# Residue replacements in a nanobody against a regulator of ribonuclease activity B domain-containing protein

Target, from Actinomycetota: MWLLDRLRKAPPAPAEADRLMLRQLESLGANLTRPRHVLHFLYFADETHARSAAQAIDRAGYEVTVSPPDDEAGPMWSVRAEATRVVDATTVDAFRSWFERVAAEHTGEYDGWEAAAQP

Starting nanobody, numbered sequentially: QVQLVETGGGLVQAGGSLRLSCVASGGTVSILRMGWFRQAPGKERDFVAGIRRYSESTYYQDSVKGRFTISRDNAKNTVYLQMNSLKPEDTAVYYCKARIVYLLSGIEVEDVWGRGTLVTVSS

Predicted structure:
């Protein structure tokens, strides 16, 4: 009984959440074959890990911002990566895999993405 | 423009419970993360609890751990603070603060504040 309550309140799996976000973009009028601005969010326990991850992300061609902890993030350093690219089911799967690996390699967490519906 | 509105404040006896809500409205937005803050009379505004969008990782001030629970309903663009085992020291105006993204433009706004809701805990 308590297990069913936990399952009802669990957030969707990352792949399901990504598909919902793509549908939301389309419902807002996005043509997913066209490049759009995309933001990626990562969190790290300290500045050293955040900046080492930021270097790897910058070398991959992103514009990267490193920020100290703010209240809502807890004691975590944040990294925001930005690019303009096609965002569809295939590219989302690819960049999620890549960011999750980079985050793990630098002892951090990938917290997802957002993309502009308008070009 | 996006607005945050807190509800659920009021007067409650020590040991009681309240549930605060924070609703984002006034645009097509996603709440990336949100926090609850409080300001007691004569004190500075203090962090209470925070939550992130996907992982739903939560963070709590030590004095509220085990008593307060933050949660979110993304379908309603709403974040909640369940406050149990309330103490007179919890008396304050409670504010929500959010970081949001406008979904059409992709523009991020870091510091959107609500107007606050008063919680009074009597002995």
């Amino acid at each position: 009984m308590w297990l069913l309550d936990r399952l009802r309140k669990a957030p969707p799996a990352p792949a399901e959440a990504d598909r919902l976000m793509l549908r939301q973009l389309e419902s807002l009028g996005a043509n997913l074959t066209r490049p759009r601005h995309v933001l990626h969010f990562l969190y790290f326990a300290d500045e050293t890990h955040a900046r080492s991850a930021a270097q790897a992300i910058d070398r991959a061609g992103y514009e990267v911002t490193v920020s100290p902890p703010d209240d809502e993030a807890g004691p975590m350093w944040s990294v925001r990566a930005e690019a303009t690219r096609v965002v569809d089911a295939t590219t989302v799967d690819a960049f999620r895999s890549w960011f999750e690996r980079v985050a793990a390699e630098h002892t951090g967490e990938y917290d997802g993405w957002e993309a502009a519906a308008q070009p | 423009q996006v607005q945050l509105v807190e509800t659920g404040g009021g007067l409650v006896q020590a040991g009681g419970s309240l549930r605060l809500s924070c609703v984002a409205s006034g645009g097509t937005v996603s709440i990336l993360r949100m926090g609850w803050f409080r300001q007691a009379p004569g004190k500075e505004r203090d962090f209470v609890a925070g939550i992130r969008r996907y992982s739903e990782s939560t963070y709590y001030q030590d004095s509220v751990k085990g008593r307060f629970t933050i949660s979110r309903d993304n379908a309603k663009n709403t974040v909640y603070l369940q406050m149990n085992s309330l103490k007179p020291e919890d008396t304050a105006v409670y504010y929500c603060k959010a970081r949001i993204v406008y979904l059409l433009s992709g523009i991020e706004v870091e510091d959107v504040w609500g107007r606050g809701t008063l919680v009074t805990v009597s002995s």

Every structure and binding outcome described here was computed rather than measured.

## 1. Glu56Arg

Binder Glu56, in CDR2, only grazed target Pro11. With arginine there, the modelled interaction was essentially unchanged, and the starting design remained the parent. Arg56 lay against Pro11, and nearby binder residues gained contacts with target Glu109 and Asp111, to no evident advantage.

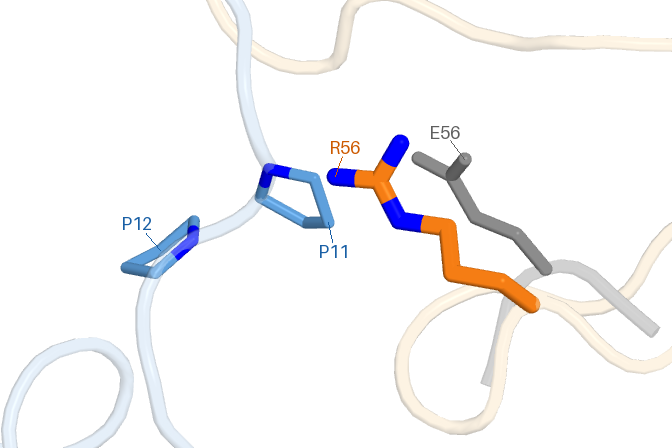
Glu56Arg beside target Pro11 and Pro12, with the old side chain gray, the new one orange and target residues blue. Throughout, dashed lines are the polar contacts of just the one model drawn; the text counts only contacts that most of the models share.

## 2. Arg52Tyr + Leu104Gly + Ser105Asp

In CDR2, Arg52 rested on target Tyr43 and formed a salt bridge with Glu109. In CDR3, Leu104 met target Leu28, Ala117 and Gln118, while Ser105 brushed Ala116. The modelled interaction became far weaker, and the candidate was dropped. No reliable binding arrangement emerged, so the loss could not be traced to particular contacts.

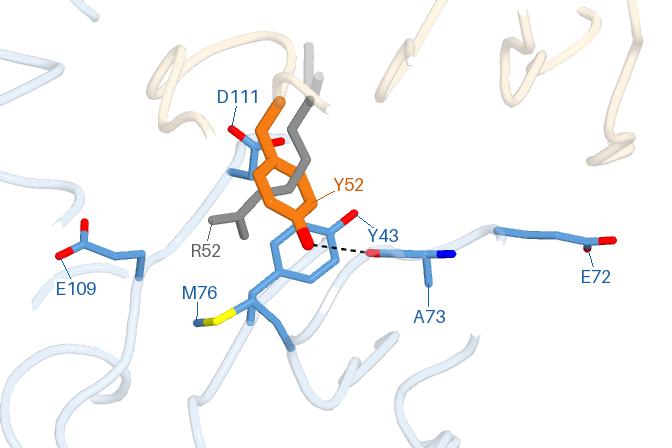
Arg52Tyr among target residues including Tyr43, Glu109 and Asp111.

## 3. Tyr54Ser

Tyr54, in CDR2, lay against target Met21 and Gly112. Serine strengthened the modelled interaction, and this candidate became the parent. Ser54 had no persistent target contact, although binder Arg52 now reached target Ala73. Removing the bulky ring may have let the loop settle more comfortably.

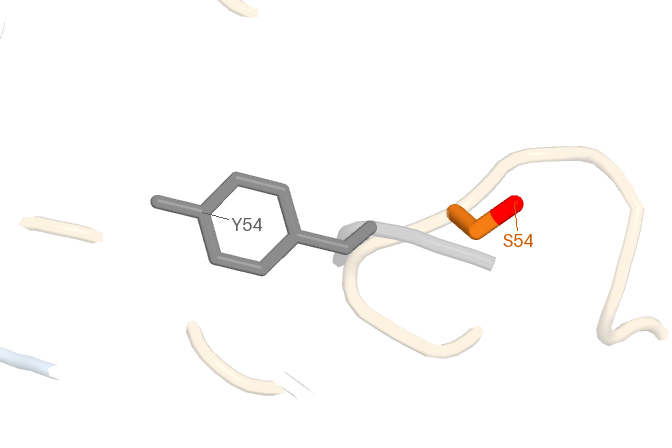
Tyr54Ser, with the old binder superimposed on the new pose and no target residue near enough to draw.

## 4. Gly106Asp

Gly106, in CDR3, lightly touched target His37, Leu39 and Ala116. The modelled interaction weakened, so the parent was kept. Asp106 found no steady partner. Binder Ile107 gained contact with target His37 and Leu39, but binder Leu103 and Leu104 left target Leu28, suggesting an unfavorable rearrangement of this parent's loop.

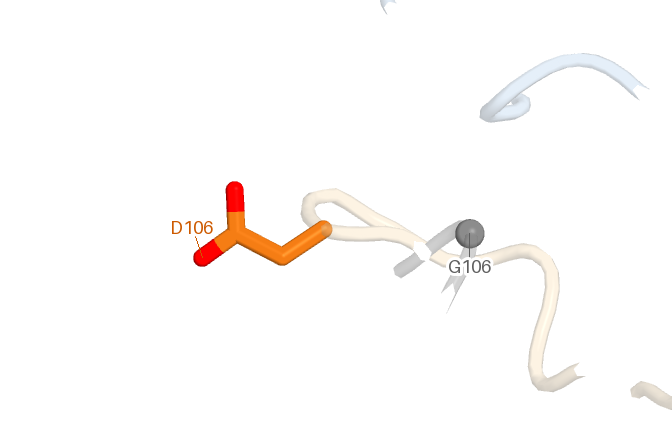
Gly106Asp, with the old binder overlaid on the new pose and no target residue within drawing range.

## 5. Arg33Met

Arg33, in CDR1, hydrogen-bonded to target Tyr43, formed a salt bridge with Asp70 and contacted Glu72 and Ala73. Methionine gave a weaker modelled interaction and was not retained. It lay against Tyr43 and Glu72 without the polar bonds, and the binder's Asp111 now sat near target Glu72. Repulsion between these acids may have contributed.

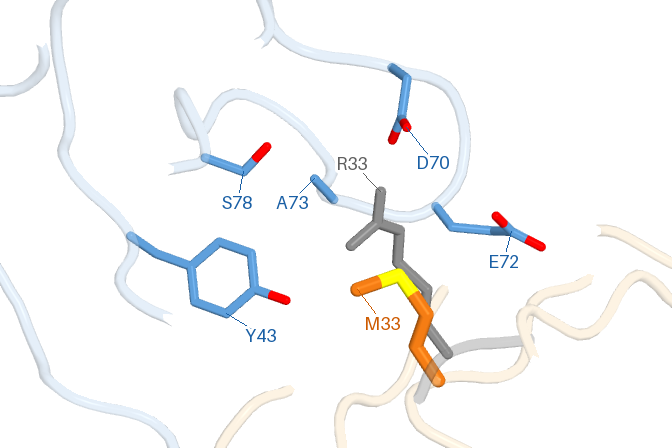
Arg33Met with target Tyr43, Asp70, Glu72, Ala73 and Ser78.

## 6. Gly50His + Arg53Lys + Lys97Thr

In CDR2, Gly50 skimmed target Glu72, while Arg53 bonded to the backbone of target Asp111 and paired with Glu114. Lys97, in CDR3, formed a salt bridge with target Glu72. The modelled interaction was much weaker, and the parent stood. Lys53 kept its salt bridge, but Thr97 lost contact, His50 grazed target Ala73 to Pro75, and the binder shifted, separating its Arg33 from target Asp70. Added bulk at 50 and lost charge at 97 were both plausible causes.

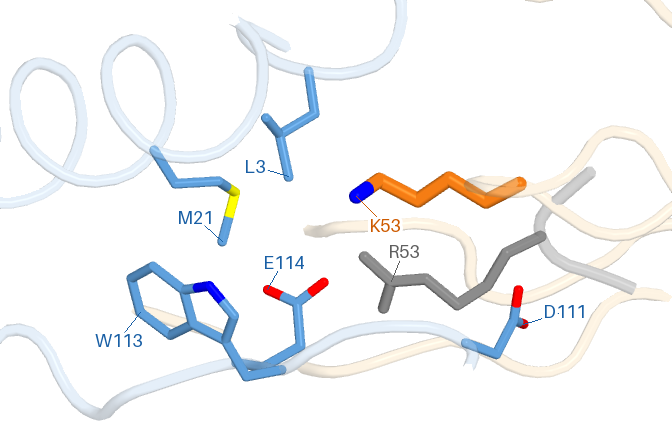
Arg53Lys near target Asp111, Trp113 and Glu114.

## 7. Arg52Phe

Binder Arg52 contacted target Tyr43 and Ala73 and paired with Glu109. This single replacement greatly weakened the modelled interaction and was discarded. Phe52 touched target Tyr43, Met76 and Asp111 but could not form a salt bridge, and binder Arg33 also lost its own with target Asp70. Nonpolar contact apparently could not substitute for positive charge beside these acids.

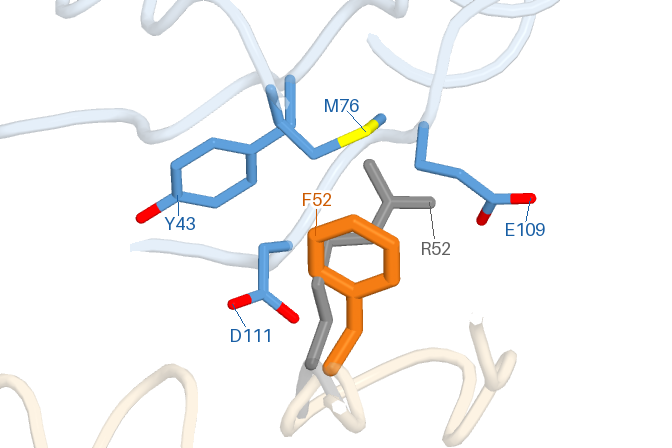
Arg52Phe with target Tyr43, Met76, Glu109 and Asp111, the old binder overlaid on the new pose.

## 8. Tyr59Trp

Tyr59, in CDR2, covered target Ala73, Gly74 and Pro75. The modelled interaction stayed about the same, as did the parent. Trp59 retained only Gly74, suggesting that this target loop tolerated a larger ring without rewarding it.

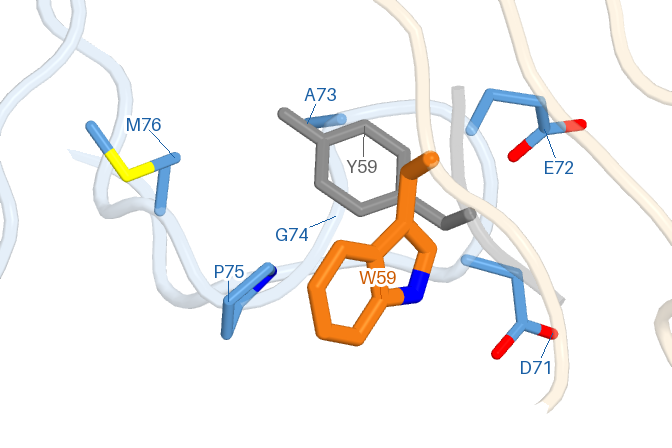
Tyr59Trp beside target Asp71 to Met76.

## 9. Leu32Ile + Arg53Lys + Ile107Ala

Leu32, in CDR1, rested on target Phe41, and Arg53 engaged target Asp111 and Glu114. Ile107, in CDR3, had no lasting contact. Together the replacements made the modelled interaction stronger, and all were carried forward. Ile32 and Lys53 kept their predecessors' partners, while Ala107 fitted against target His37 and Ala116. Binder Ser54 and Gly106 gained backbone hydrogen bonds to target Asp111 and His37, respectively. The smaller residue at 107 may have let CDR3 approach more closely, though its effect was not isolated.

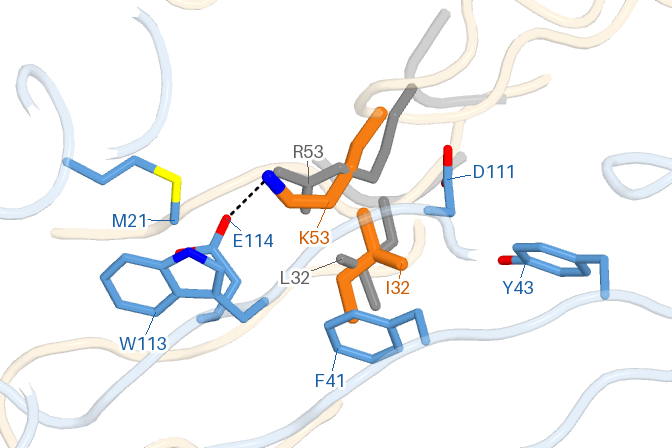
Arg53Lys and Leu32Ile with target residues including Phe41, Asp111 and Glu114.

## 10. Tyr59Trp + Leu103Ile + Leu104Phe

Binder Tyr59 spanned target Ala73 to Met76. In CDR3, Leu103 touched target Leu28 and bonded to the Ala117 backbone, while Leu104 now made only glancing contacts. No appreciable change in the modelled interaction followed, and the parent was retained. Ile103 preserved its contacts, Trp59 bonded to the backbone of target Asp71, and Phe104 engaged target Leu28 and Gln118. Loss of the bond from binder Gly106 to target His37 may have offset these gains.

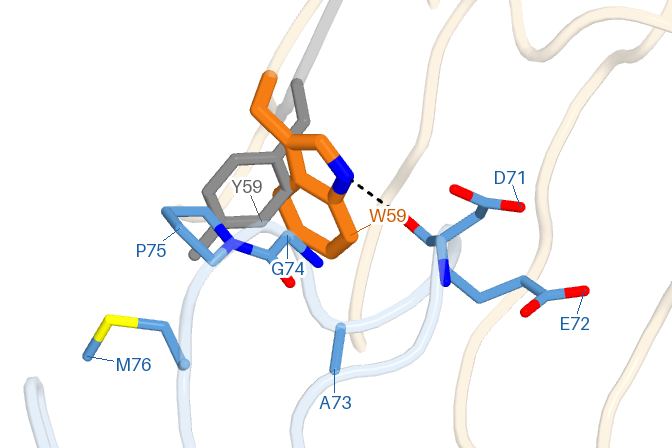
Tyr59Trp alongside the target stretch from Asp71 to Met76.

## 11. Ile32Ser + Gly106Arg

Binder Ile32 sat against target Phe41, and Gly106 bonded through its backbone to target His37. The modelled interaction weakened sharply, and neither replacement was kept. Arg106 bonded to His37 and gained a salt bridge with target Glu82, but Ser32 scarcely reached Phe41, and binder Leu103 left target Leu28. Lost hydrophobic contact may have outweighed the new charge pair.

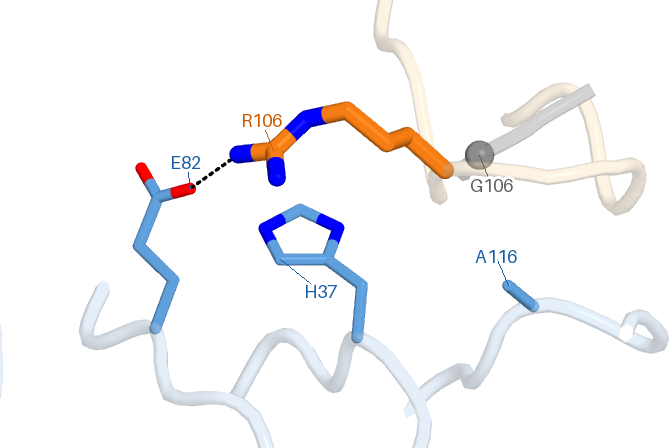
Gly106Arg with target His37, Glu82 and Ala116.

## 12. Met34Ala + Glu56Arg

Met34, in CDR1, was marginally in contact with target Glu72, as was binder Glu56 with target Pro11. The pair yielded a stronger modelled interaction and defined the new parent. Arg56 lay against Pro11, while Ala34 remained peripheral. These contacts did not explain the gain, since Glu56Arg alone had made no difference in the starting design and Met34Ala was not examined separately.

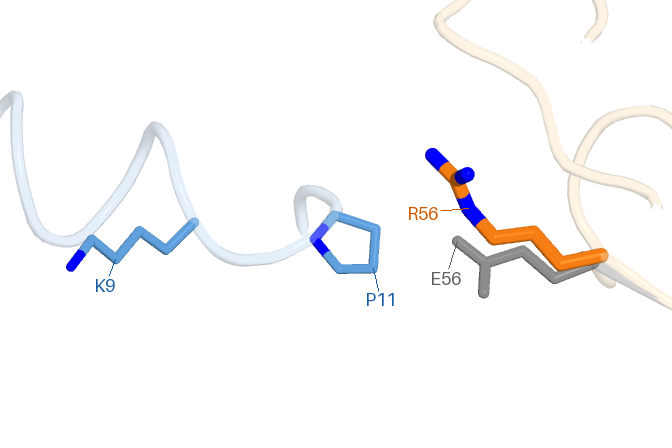
Glu56Arg near target Lys9 and Pro11.

## 13. Arg33Ser + Gly106Asp

Binder Arg33 bonded to target Tyr43, Ser78 and Asp70, and Gly106 to target His37. The modelled interaction held roughly level, leaving the parent in place. Ser33 gave up those bonds, but Asp106 kept the backbone bond to His37, and binder Ile51 gained one with target Glu72. That new bond may have compensated; Arg33 was evidently dispensable in this combination.

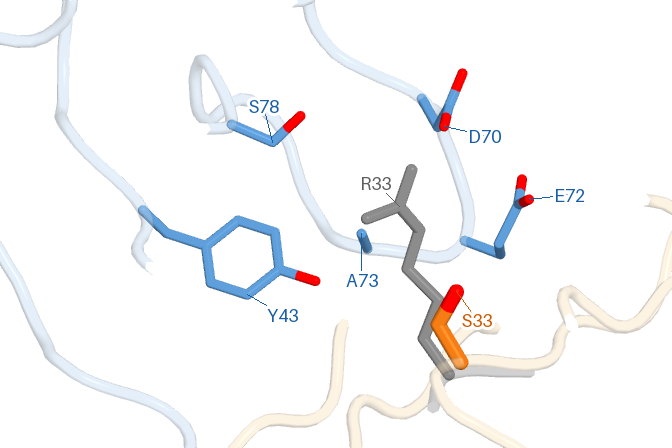
Arg33Ser with target Tyr43, Asp70, Glu72, Ala73 and Ser78.

## 14. Leu104Gly

Binder Leu104 only brushed target Leu28, Ala117 and Gln118. Glycine made the modelled interaction weaker and was rejected. It grazed target Ala116 to Gln118, and the backbone bond to target His37 passed from binder Gly106 to Ala107. A large side chain may have helped shape CDR3, which would fit the earlier tolerance of phenylalanine.

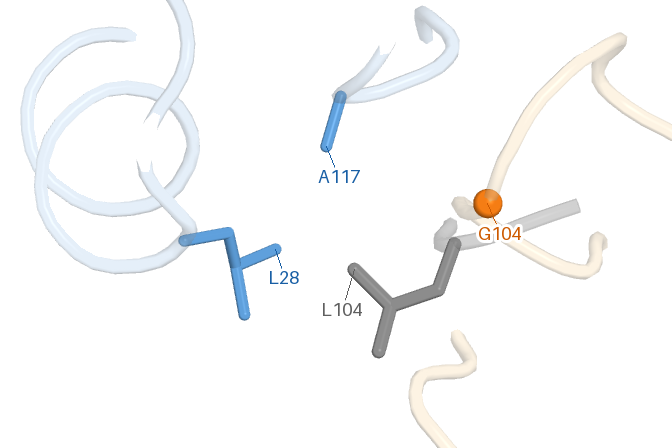
Leu104Gly beside target Leu28 and Ala117.

## 15. Thr28Val + Lys97Asn

Thr28, in CDR1, contacted target Leu28, and binder Lys97 paired with target Glu72. A weaker modelled interaction resulted, so the parent continued. Val28 kept its contact, whereas Asn97 lost the salt bridge and binder Arg33 lost its bonds to target Tyr43 and Ser78. As in candidate 6, removing the charge at 97 was a likely but unisolated cause.

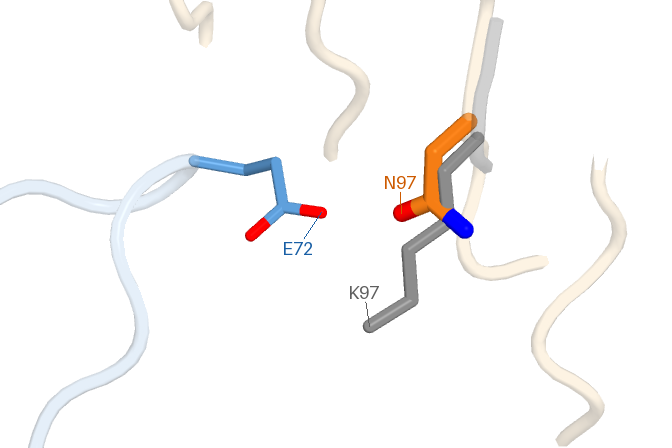
Lys97Asn next to target Glu72.

## 16. Ile32Leu + Arg52Met

Binder Ile32 met target Phe41, while Arg52 engaged target Tyr43, Ala73 and Glu109. The modelled interaction became far weaker, and the candidate was set aside. Leu32 still touched Phe41, but Met52 kept only Tyr43. Because earlier parents had accommodated Leu32, the missing salt bridge to Glu109 was the likelier explanation.

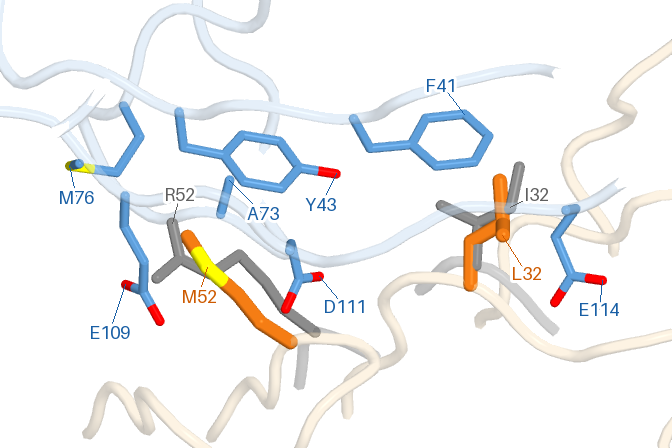
Arg52Met and Ile32Leu with target residues including Phe41, Tyr43 and Glu109.

## 17. Ser30Leu + Lys53Ser + Ser55Gln

Ser30, in CDR1, hydrogen-bonded to target Glu114, with which binder Lys53 formed a salt bridge. Ser55, in CDR2, bonded to target Asp111. The modelled interaction was greatly weakened, and the parent was kept. Leu30 touched Glu114 without bonding, Ser53 bonded to Asp111 instead, and Gln55 lay against target Pro11. Depriving Glu114 of both polar partners probably contributed, although the replacements were not separated.

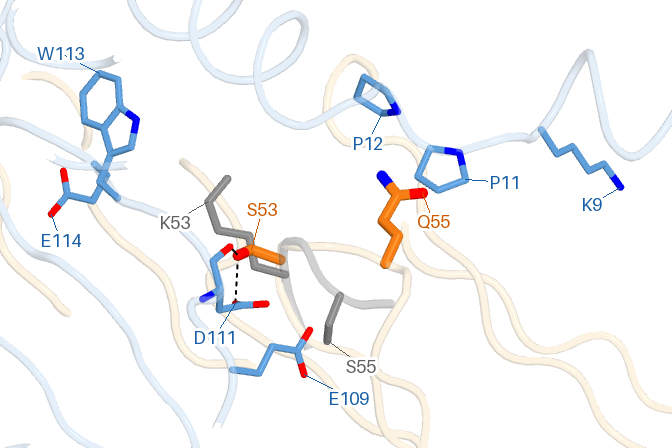
Lys53Ser and Ser55Gln with target residues including Pro11, Asp111 and Glu114.

## 18. Arg56Ser + Arg99Leu

Binder Arg56 lay against target Pro11, and Arg99, in CDR3, paired with target Asp70. The modelled interaction was about as strong as before, and the parent was unchanged. Neither new residue held a target contact. Both arginines therefore appeared expendable, perhaps because Pro11 was peripheral and Asp70 still had binder Arg33 as a partner.

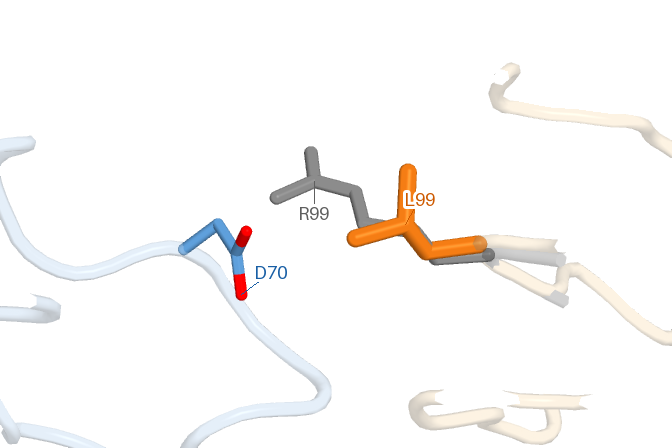
Arg99Leu beside target Asp70.

## The resulting design and the target's preferences

Candidate 12 was the best overall, carrying Leu32Ile + Met34Ala + Arg53Lys + Tyr54Ser + Glu56Arg + Ile107Ala. Its modelled interaction was far stronger than that of the starting design, and its interface was confidently predicted.

Final nanobody: QVQLVETGGGLVQAGGSLRLSCVASGGTVSIIRAGWFRQAPGKERDFVAGIRKSSRSTYYQDSVKGRFTISRDNAKNTVYLQMNSLKPEDTAVYYCKARIVYLLSGAEVEDVWGRGTLVTVSS

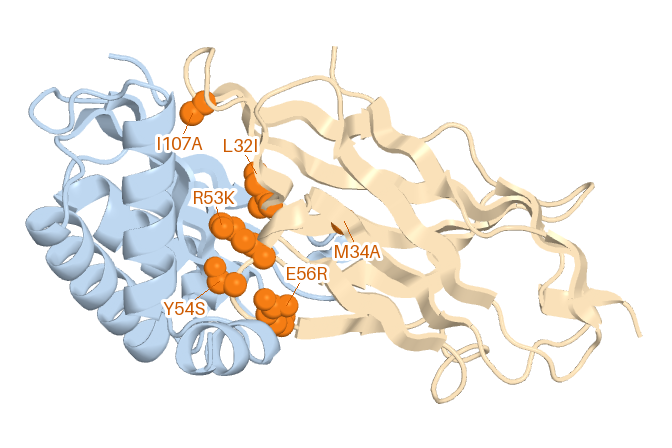
The final complex, with the target pale blue, the binder pale orange and side chains differing from the start as orange spheres.

The predictions favored positive charge placed against particular target acids. Binder Arg52, facing target Glu109, was the clearest case, since every candidate lacking it fared far worse. Evidence from combined replacements also supported Lys97 opposite target Glu72, and a basic residue at 53 with Ser30 opposite target Glu114. Binder Arg33 mattered in one context but not another, and the arginines at 56 and 99 could be spared.

Around these charges, the predictions favored small polar residues at binder positions 54 and 55 beside target Asp111, isoleucine or leucine at 32 against target Phe41, and an aromatic ring at 59, where tyrosine sufficed. In CDR3, the best design combined large hydrophobic residues at 103 and 104 near target Leu28 with small ones at 106 and 107 against target His37. The predictions argued against tyrosine at binder position 54, glycine at 104 and, above all, an uncharged side chain at 52.